The target is an MmyB-like transcription regulator ligand binding domain-containing protein from Microlunatus.

Target sequence: MADHRDALRPTVRAVLTRLEPTPALVINQIGDVIAWNNGGRLLFGPSGLLDGSPPNTNRYIFADPRARETFPDWELAAEIALRQLRRSTCPHTEEFVASLSAEAPEFGERFAAFTADGQPFGEIPFQHPAAGTLRLAYELLDLSIVEQQFLVVCLPADDHTRRAFDRLSAGTGC

Starting minibinder sequence: MSERELFLRVLVRLVERLIRLGLIEIPRDRGQIPKFLEALERFRRDYGLTDEELEEVFEAAEINRRRRR

Backbone model:
């Protein structure tokens, strides 16, 4: 039985549904992906970012060999993930950091040295296996201090990406 | 917080982002109004908003955008 990782409030689940077709995920403070909508599946599923039990954004970026193709600006992806993790107050954070550091020493080195802060939004290039090179405008929204979860919403940052999102929604069949 | 309140708060943040990205342009003169109305209608349709909800979201987003200047 999964405990805190599966604790998704019904209101948040409903919001994920209402955001369709806009890609959206819910993540916890250590980067576990605990829920996503169909737009999120279509955008992130083919890259393997949603693989795993649970999927985890930090583990994908630092330990999955596909990450550097998926994120052509891998340094920016790593910075976004490290920034979020550095701010974690989750009691499992130290254990997660130790475990991922053993698996991926580069993560351990970068996390230990990481001091930068930044905005909970930005733009990042993204390589989609079917749609090619996209530019995502991501927004990270804090859902609640108590739940320690964030909604990640991805908007197209340009018209090329908007048209690609439209094609993914209309033509992929799932 | 209710589902509706949470959803509209999310949409306010998305509209703020779209305006800052230049993907929704607030009209500065009459010539820009038709394009803005098209963007409003697309947004309303995409998220299934009532006219009242659309107004609420865009008003709040513009207020927030001006305060964060």
């Amino acid at each position: 039985m999964a405990d805190h990782r599966d604790a998704l409030r019904p209101t948040v689940r409903a919001v994920l549904t209402r955001l369709e077709p806009t890609p959206a995920l819910v993540i916890n403070q250590i980067g576990d992906v605990i829920a996503w909508n169909n737009g999120g599946r279509l955008l992130f599923g083919p890259s393997g970012l949603l693989d795993g039990s649970p999927p985890n954004t930090n583990r994908y970026i630092f330990a999955d060999p596909r990450a550097r193709e998926t994120f052509p600006d891998w340094e920016l992806a790593a910075e976004i993930a490290l920034r979020q993790l550095r701010r974690s107050t989750c009691p499992h954070t130290e254990e997660f950091v130790a475990s991922l550091s053993a698996e991926a020493p580069e993560f351990g080195e970068r996390f230990a040295a990481f001091t930068a802060d930044g905005q909970p939004f930005g733009e990042i290039p993204f390589q989609h296996p079917a749609a090619g090179t996209l530019r995502l405008a991501y927004e990270l929204l804090d859902l609640s201090i108590v739940e320690q979860q964030f909604l990640v919403v991805c908007l197209p940052a340009d018209d090329h990406t908007r048209r690609a999102f439209d094609r993914l929604s209309a033509g992929t069949g799932c | 917080m209710s589902e509706r309140e949470l959803f509209l708060r999310v949409l306010v943040r998305l509209v703020e982002r779209l305006i800052r990205l230049g993907l929704i342009e607030i009209p500065r003169d009459r010539g820009q109004i038709p394009k803005f109305l098209e963007a409003l209608e697309r947004f309303r349709r995409d998220y299934g908003l009532t006219d009242e909800e659309l107004e609420e979201v865009f008003e709040a987003a513009e207020i927030n955008r001006r305060r964060r200047r």

The structures and binding effects described here are model predictions, and experiments might show something different.

## Variant 1: L6F and F7Y

In silico, the affinity of the L6F/F7Y variant declined relative to the starting design. Both positions lie on the binder's first helix. F6 kept the leucine's contact with target V15 and also reached L143. Y7 lay against target V15, R18 and L19 as the phenylalanine had, adding a hydrogen bond to the R18 backbone. These gains do not explain the decline, and the starting sequence remained the working design.

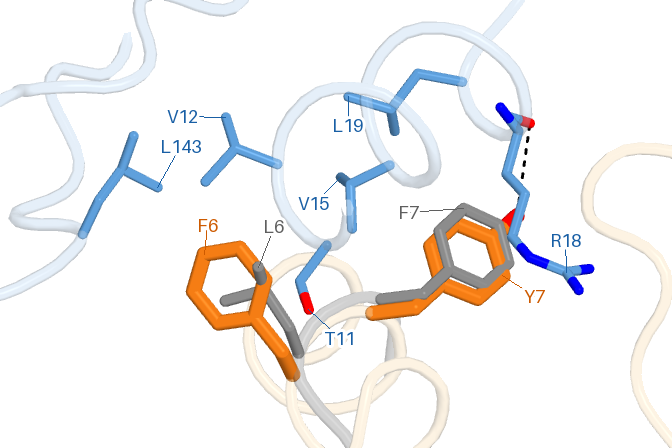
Binder substitutions L6F and F7Y near target V15, R18, L19 and L143, with old side chains gray, new ones orange and target residues blue. Dashes in these pictures mark polar contacts in a single prediction; only those that persist from model to model count as bonds in the text.

## Variant 2: V10F and R42W

The computed verdict on V10F with R42W was strongly detrimental. V10, on the first helix, had packed against target L19 and L151, while R42, on the second, lay against the like-charged target R162. The variant could not be placed reliably on the target. Either aromatic ring may have been too bulky, and both were dropped.

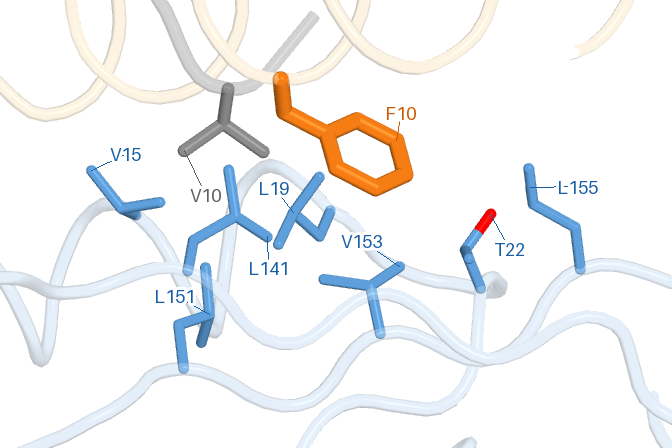
V10F, laid onto the earlier design's pose, near target L19, L141, L151 and V153.

## Variant 3: L6I and L14D

Together, L6I and L14D were predicted to weaken binding greatly. Binder L6 had touched target V15, and L14 had rested on V153 and L155 of a target strand. No dependable pose emerged, and neither change was kept. Burying a carboxylate against hydrocarbon is costly, which makes the aspartate the likelier culprit, although it was not tested alone.

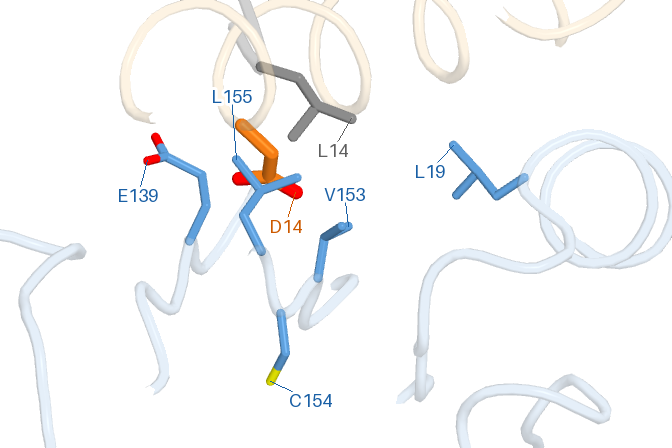
L14D, laid onto the earlier design's pose, near target V153 and L155.

## Variant 4: F7Y and L21V

Once F7Y and L21V were introduced, the design became a tighter binder in the model. Y7 again added a hydrogen bond to the target's R18 backbone while preserving the ring's packing. At the end of the first helix, V21 kept the contact with target E123 and gained A157, and nearby binder L23 picked up target P156. Since F7Y also appeared in variant 1, the differing outcomes probably reflect its partners. This became the working design.

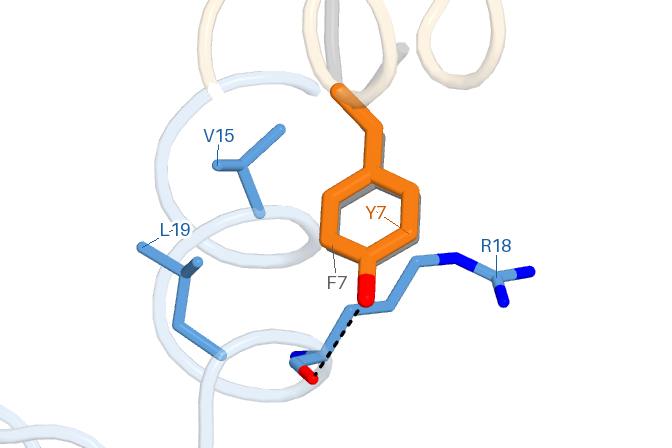
F7Y beside target V15, R18 and L19.

## Variant 5: R17N and Y47F

Relative to the working design, R17N with Y47F was predicted to bind far worse. Binder R17 had stretched across target F121, A137 and L155 and formed a salt bridge with E139, whereas the short, neutral asparagine only grazed F121 and E139. On the second helix, F47 still touched target L19 but lacked the hydroxyl that had bonded to T22. Binder Y7 lost its hydrogen bond too. Any of these losses could have mattered, and the pair was discarded.

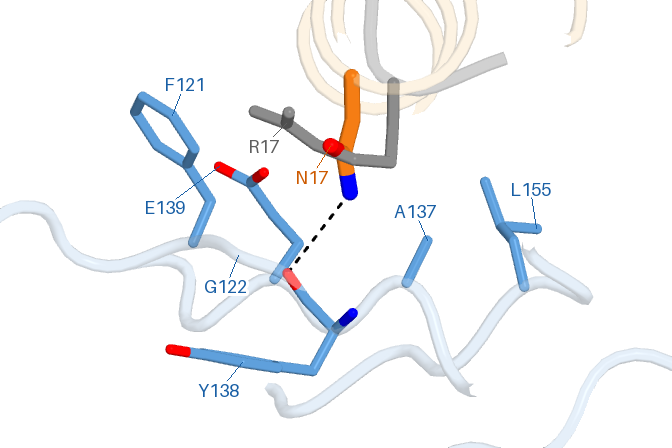
R17N near target F121, A137, E139 and L155.

## Variant 6: Y7F and L23A

The modelled affinity of the Y7F/L23A variant fell below that of the working design. F7 retained the packing on target V15, R18 and L19 but gave up the backbone hydrogen bond. L23, in the loop after the binder's first helix, had lain along target P156, D158 and D159, and alanine made no lasting contact there. Both substitutions removed interactions, so the cost could not be assigned to one. Neither was kept.

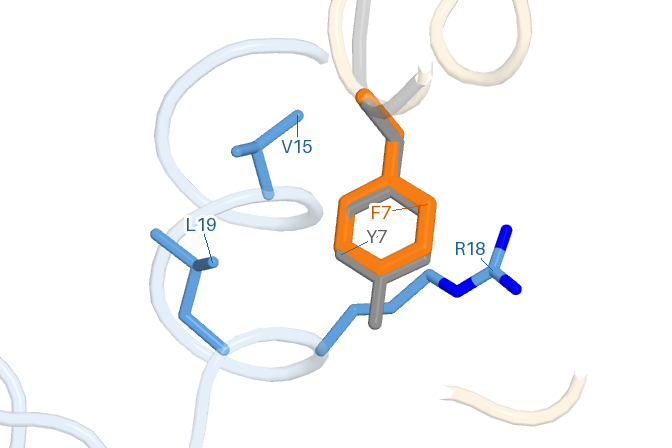
Y7F beside target V15, R18 and L19.

## Variant 7: E3R and Y47T

E3R with Y47T came out as severely detrimental to predicted binding, and was set aside. Binder E3 had touched target T11 and A14 and paired with R18, and Y47 had reached target L19 and T22. The variant's pose was too uncertain to read. Arginine would put a positive charge near target R18, and threonine, despite its hydroxyl, is probably too short to stand in for tyrosine.

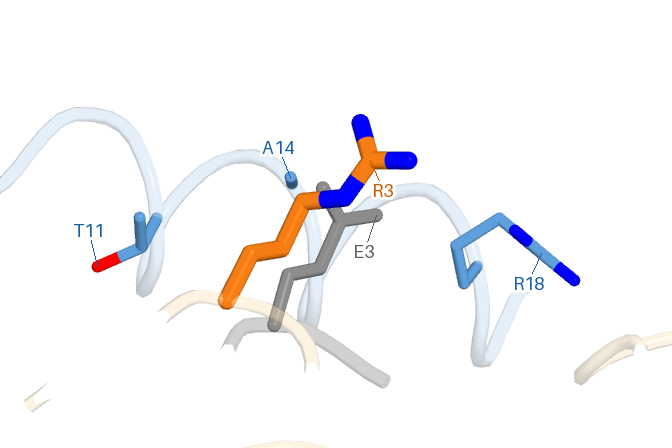
E3R near target T11, A14 and R18.

## Variant 8: V10F and Y47F

In the model, V10F and Y47F sharply weakened binding to the target. Binder V10 had sat among target L19, L141 and L151, and Y47 had bonded to target T22. Again no trustworthy pose was found, and the working design stood. This second setback with F10 suggested that the leucine cluster has little room for a ring, though the missing hydroxyl at binder position 47 could also have contributed.

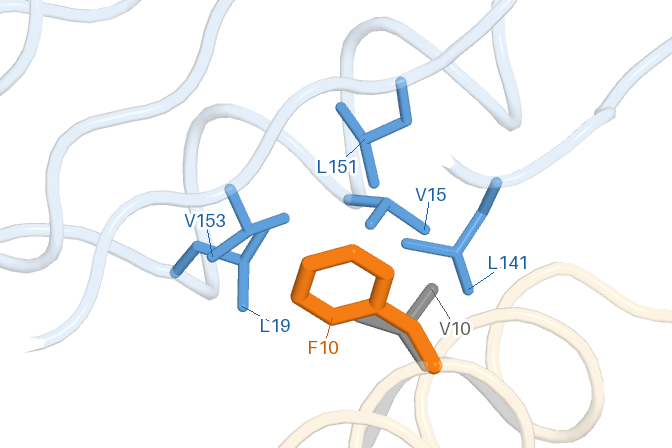
V10F, laid onto the earlier design's pose, among target L19, L141 and L151.

## Variant 9: L14Y and Y47R

With L14Y and Y47R in place, the design became a much weaker predicted binder. It had no convincing placement and was not carried forward. Tyrosine may have been too large for the space binder L14 occupied against target V153 and L155. Arginine at binder position 47 can donate hydrogen bonds, but it is a flexible, charged replacement for a ring that had rested on target L19.

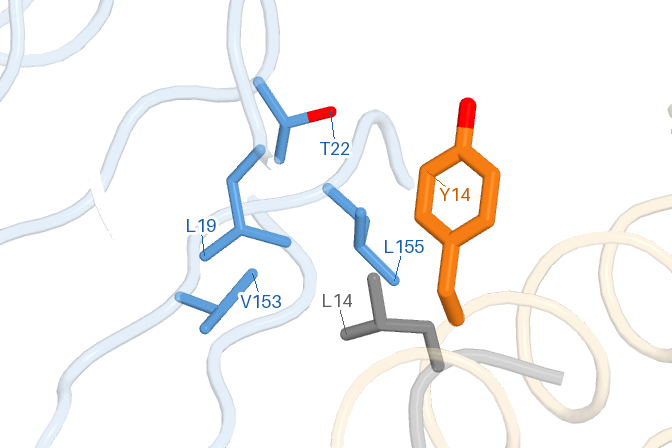
L14Y near target L19, V153 and L155.

## Variant 10: R17V and V21W

Compared with the working design, R17V with V21W was expected to bind much worse. Valine could offer neither binder R17's reach nor its charge pairing with target E139. Tryptophan brought a large ring to where V21 had met target E123 and A157. Without a reliable pose these explanations remained inferences, and both substitutions were dropped.

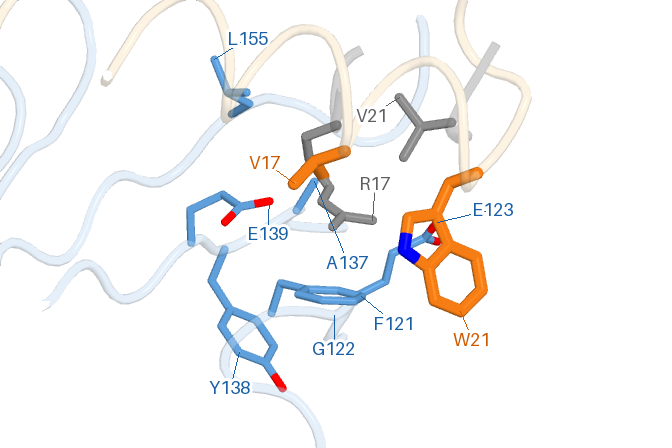
R17V and V21W, laid onto the earlier design's pose, near target F121, E123, E139 and L155.

## Variant 11: E3K and L14F

The computed affinity of the E3K/L14F variant dropped far below the working design's, and it was not retained. The model gave it no settled position on the target. As with earlier substitutions at these binder sites, lysine may have been repelled by target R18, and an aromatic ring may have crowded target V153 and L155.

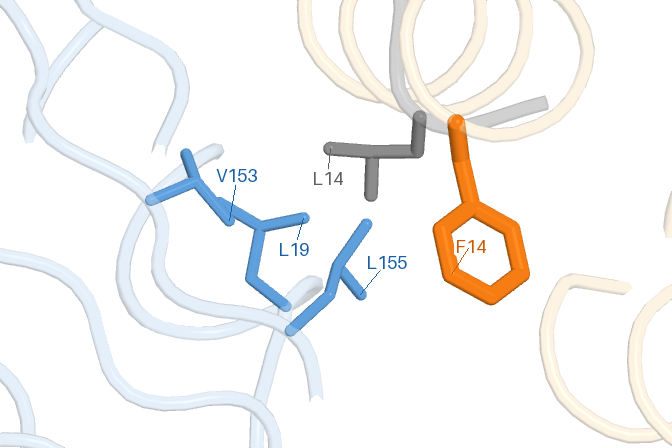
L14F, laid onto the earlier design's pose, near target L19, V153 and L155.

## Variant 12: E3A and L14V

The prediction for E3A with L14V was favorable. Binder A3 kept only the contact with target T11, giving up A14 and the salt bridge to R18. V14 stayed on target L155 but no longer reached V153. Fewer contacts do not account for the improvement, but they showed that the salt bridge was dispensable in this combination. Both substitutions entered the working design.

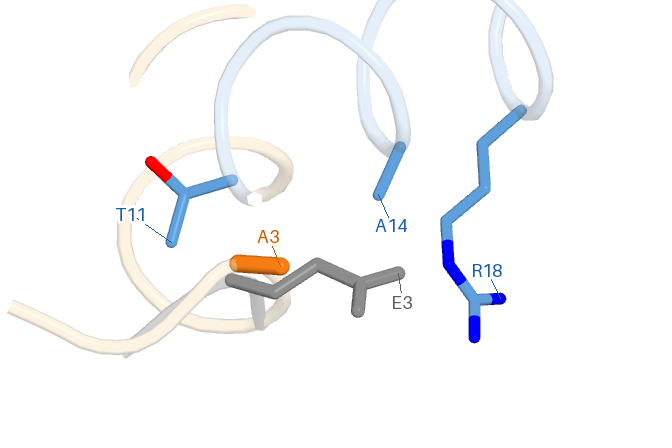
E3A near target T11, A14 and R18.

## Variant 13: L6I and Y47L

L6I and Y47L were computed to weaken binding drastically, and neither was adopted. Binder L6 had packed on target V12 and V15, and Y47 had held its hydrogen bond to target T22. The variant yielded no credible pose. Leucine cannot make that bond, and isoleucine's branching near the backbone might fit poorly at position 6.

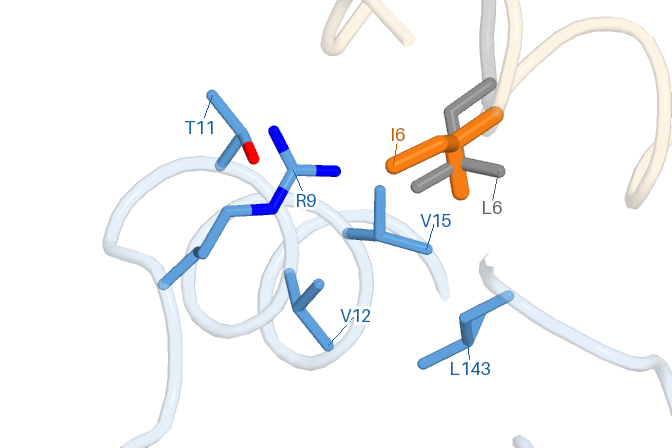
L6I near target V12, V15 and L143.

## Variant 14: L23M and N64L

Introducing L23M and N64L made the design a tighter predicted binder. Binder M23 kept target D158 and traded P156 and D159 for A157 and R162, perhaps because a flexible, unbranched chain suits this surface. Position 64, on the third helix, had no persistent target contact before or after, though an indirect effect was possible. Target E139 also lost its salt bridge with binder R13 and gained one with R68, while binder E16 came close with a like charge. Both substitutions were carried forward.

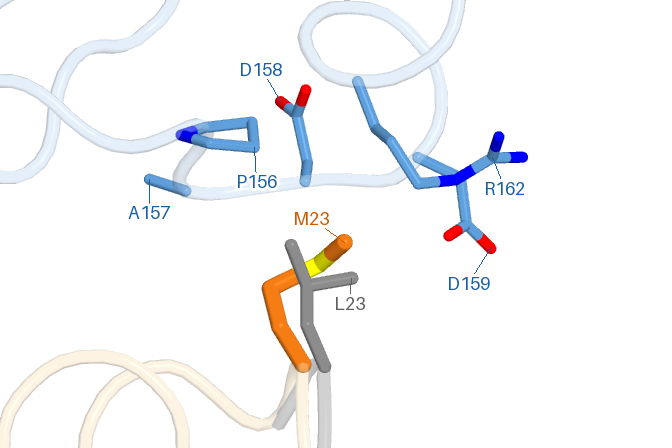
L23M beside target P156, A157, D158, D159 and R162.

## Variant 15: R17K and M23A

Against the working design, R17K with M23A was predicted to bind far more weakly. Binder K17 preserved the salt bridge to target E139 and the contact with L155, but exchanged F121 for A137. A23 lost all of the methionine's steady contacts. Binder Y7 also lost its hydrogen bond, and V21 left target E123. Keeping the charge at position 17 was thus not enough in this pair, which was discarded.

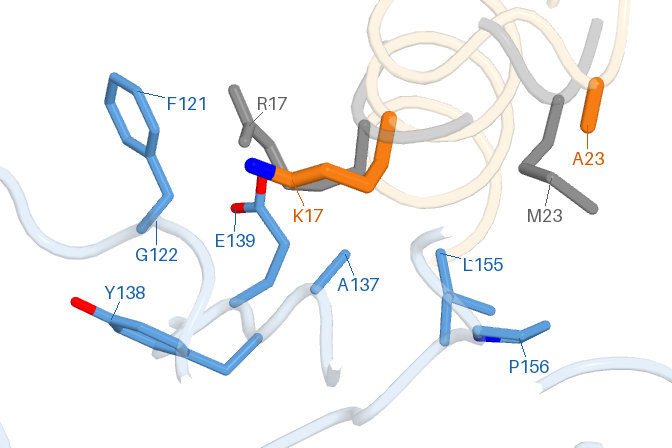
R17K and M23A near target F121, A137, E139, L155 and P156.

## Variant 16: V21R and Y47K

In silico, the V21R/Y47K variant's affinity declined steeply. Binder R21 replaced packing on target E123 and A157 with a hydrogen bond to the A157 backbone. K47 lost target T22 and made a backbone hydrogen bond with R18 instead. Binder R17 gained a salt bridge to target E123, but Y7 lost V15 and its hydrogen bond, and V10 moved from L151 to V153. The new polar contacts apparently did not compensate, and the working design stayed.

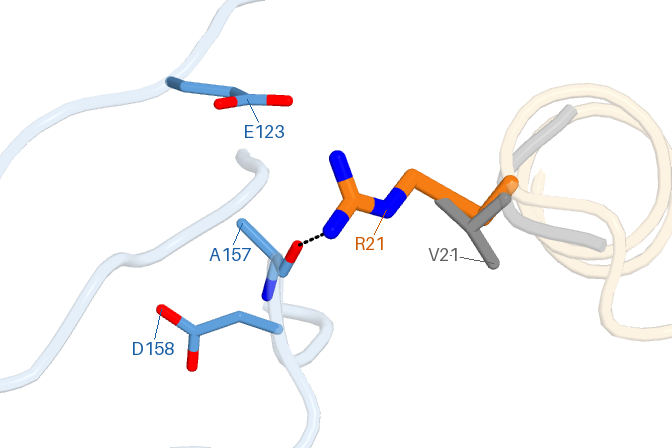
V21R near target E123, A157 and D158, with the old binder laid onto the new pose.

## Variant 17: A3E and V14I

A3E with V14I proved roughly inconsequential for predicted binding. Binder E3 touched target A14 instead of T11, without recovering the salt bridge to R18. I14 regained target V153 alongside L155, while binder Y7 lost its hydrogen bond. The changes may have been minor or may have offset each other, and they were not kept.

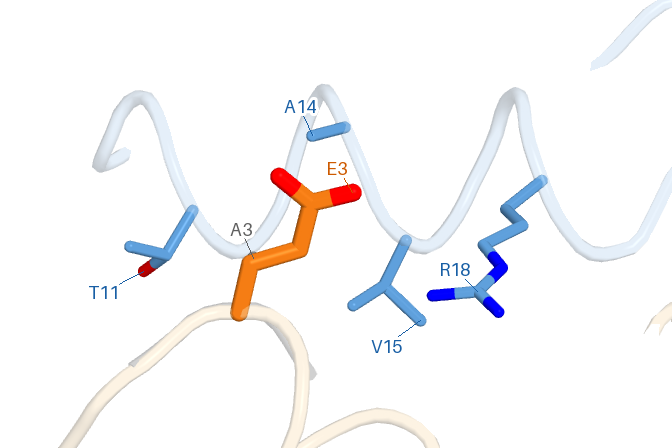
A3E near target T11, A14, V15 and R18.

## What the target wants

The best design was variant 14, carrying E3A, F7Y, L14V, L21V, L23M and N64L. It was predicted to bind far better than the start, with a confidently modelled interface.

Final sequence: MSARELYLRVLVRVVERLIRVGMIEIPRDRGQIPKFLEALERFRRDYGLTDEELEEVFEAAEILRRRRR

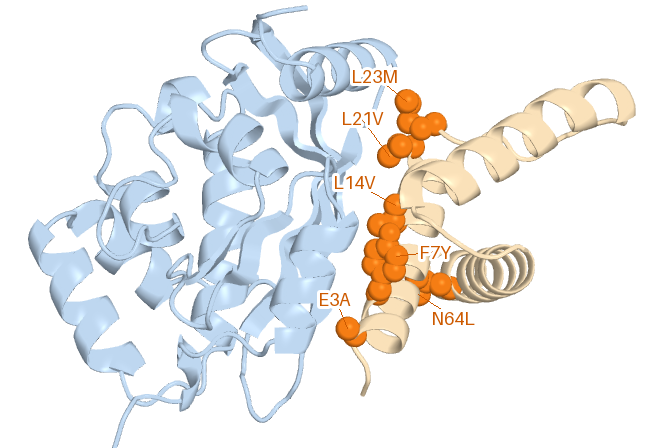
The final complex, with the target pale blue, the binder pale orange and side chains that differ from the start as orange spheres.

Because substitutions came in pairs, the preferences at single positions are inferences. The predictions favor a first helix with a hydrophobic face. Binder L6 and Y7 cover the target helix around V15, with the tyrosine able to bond to the R18 backbone. Compact aliphatic residues suit binder positions 10 and 14, facing target L19, L141, L151 and L155, and binder L18 also rests on L155.

Around that core, the predictions favor binder R17, which spans target F121 and L155 and pairs with E139, as well as valine at 21 and a long nonpolar side chain at 23 near target A157 and D158. They also favor keeping binder Y47 for its bond to target T22, since every variant replacing it fared far worse.

The binder changes they discourage are aromatic rings at 10 or 14, aspartate at 14, positive charge at 3, tryptophan or arginine at 21, and alanine at 23. Variants that replaced L6 or R17 also fared poorly.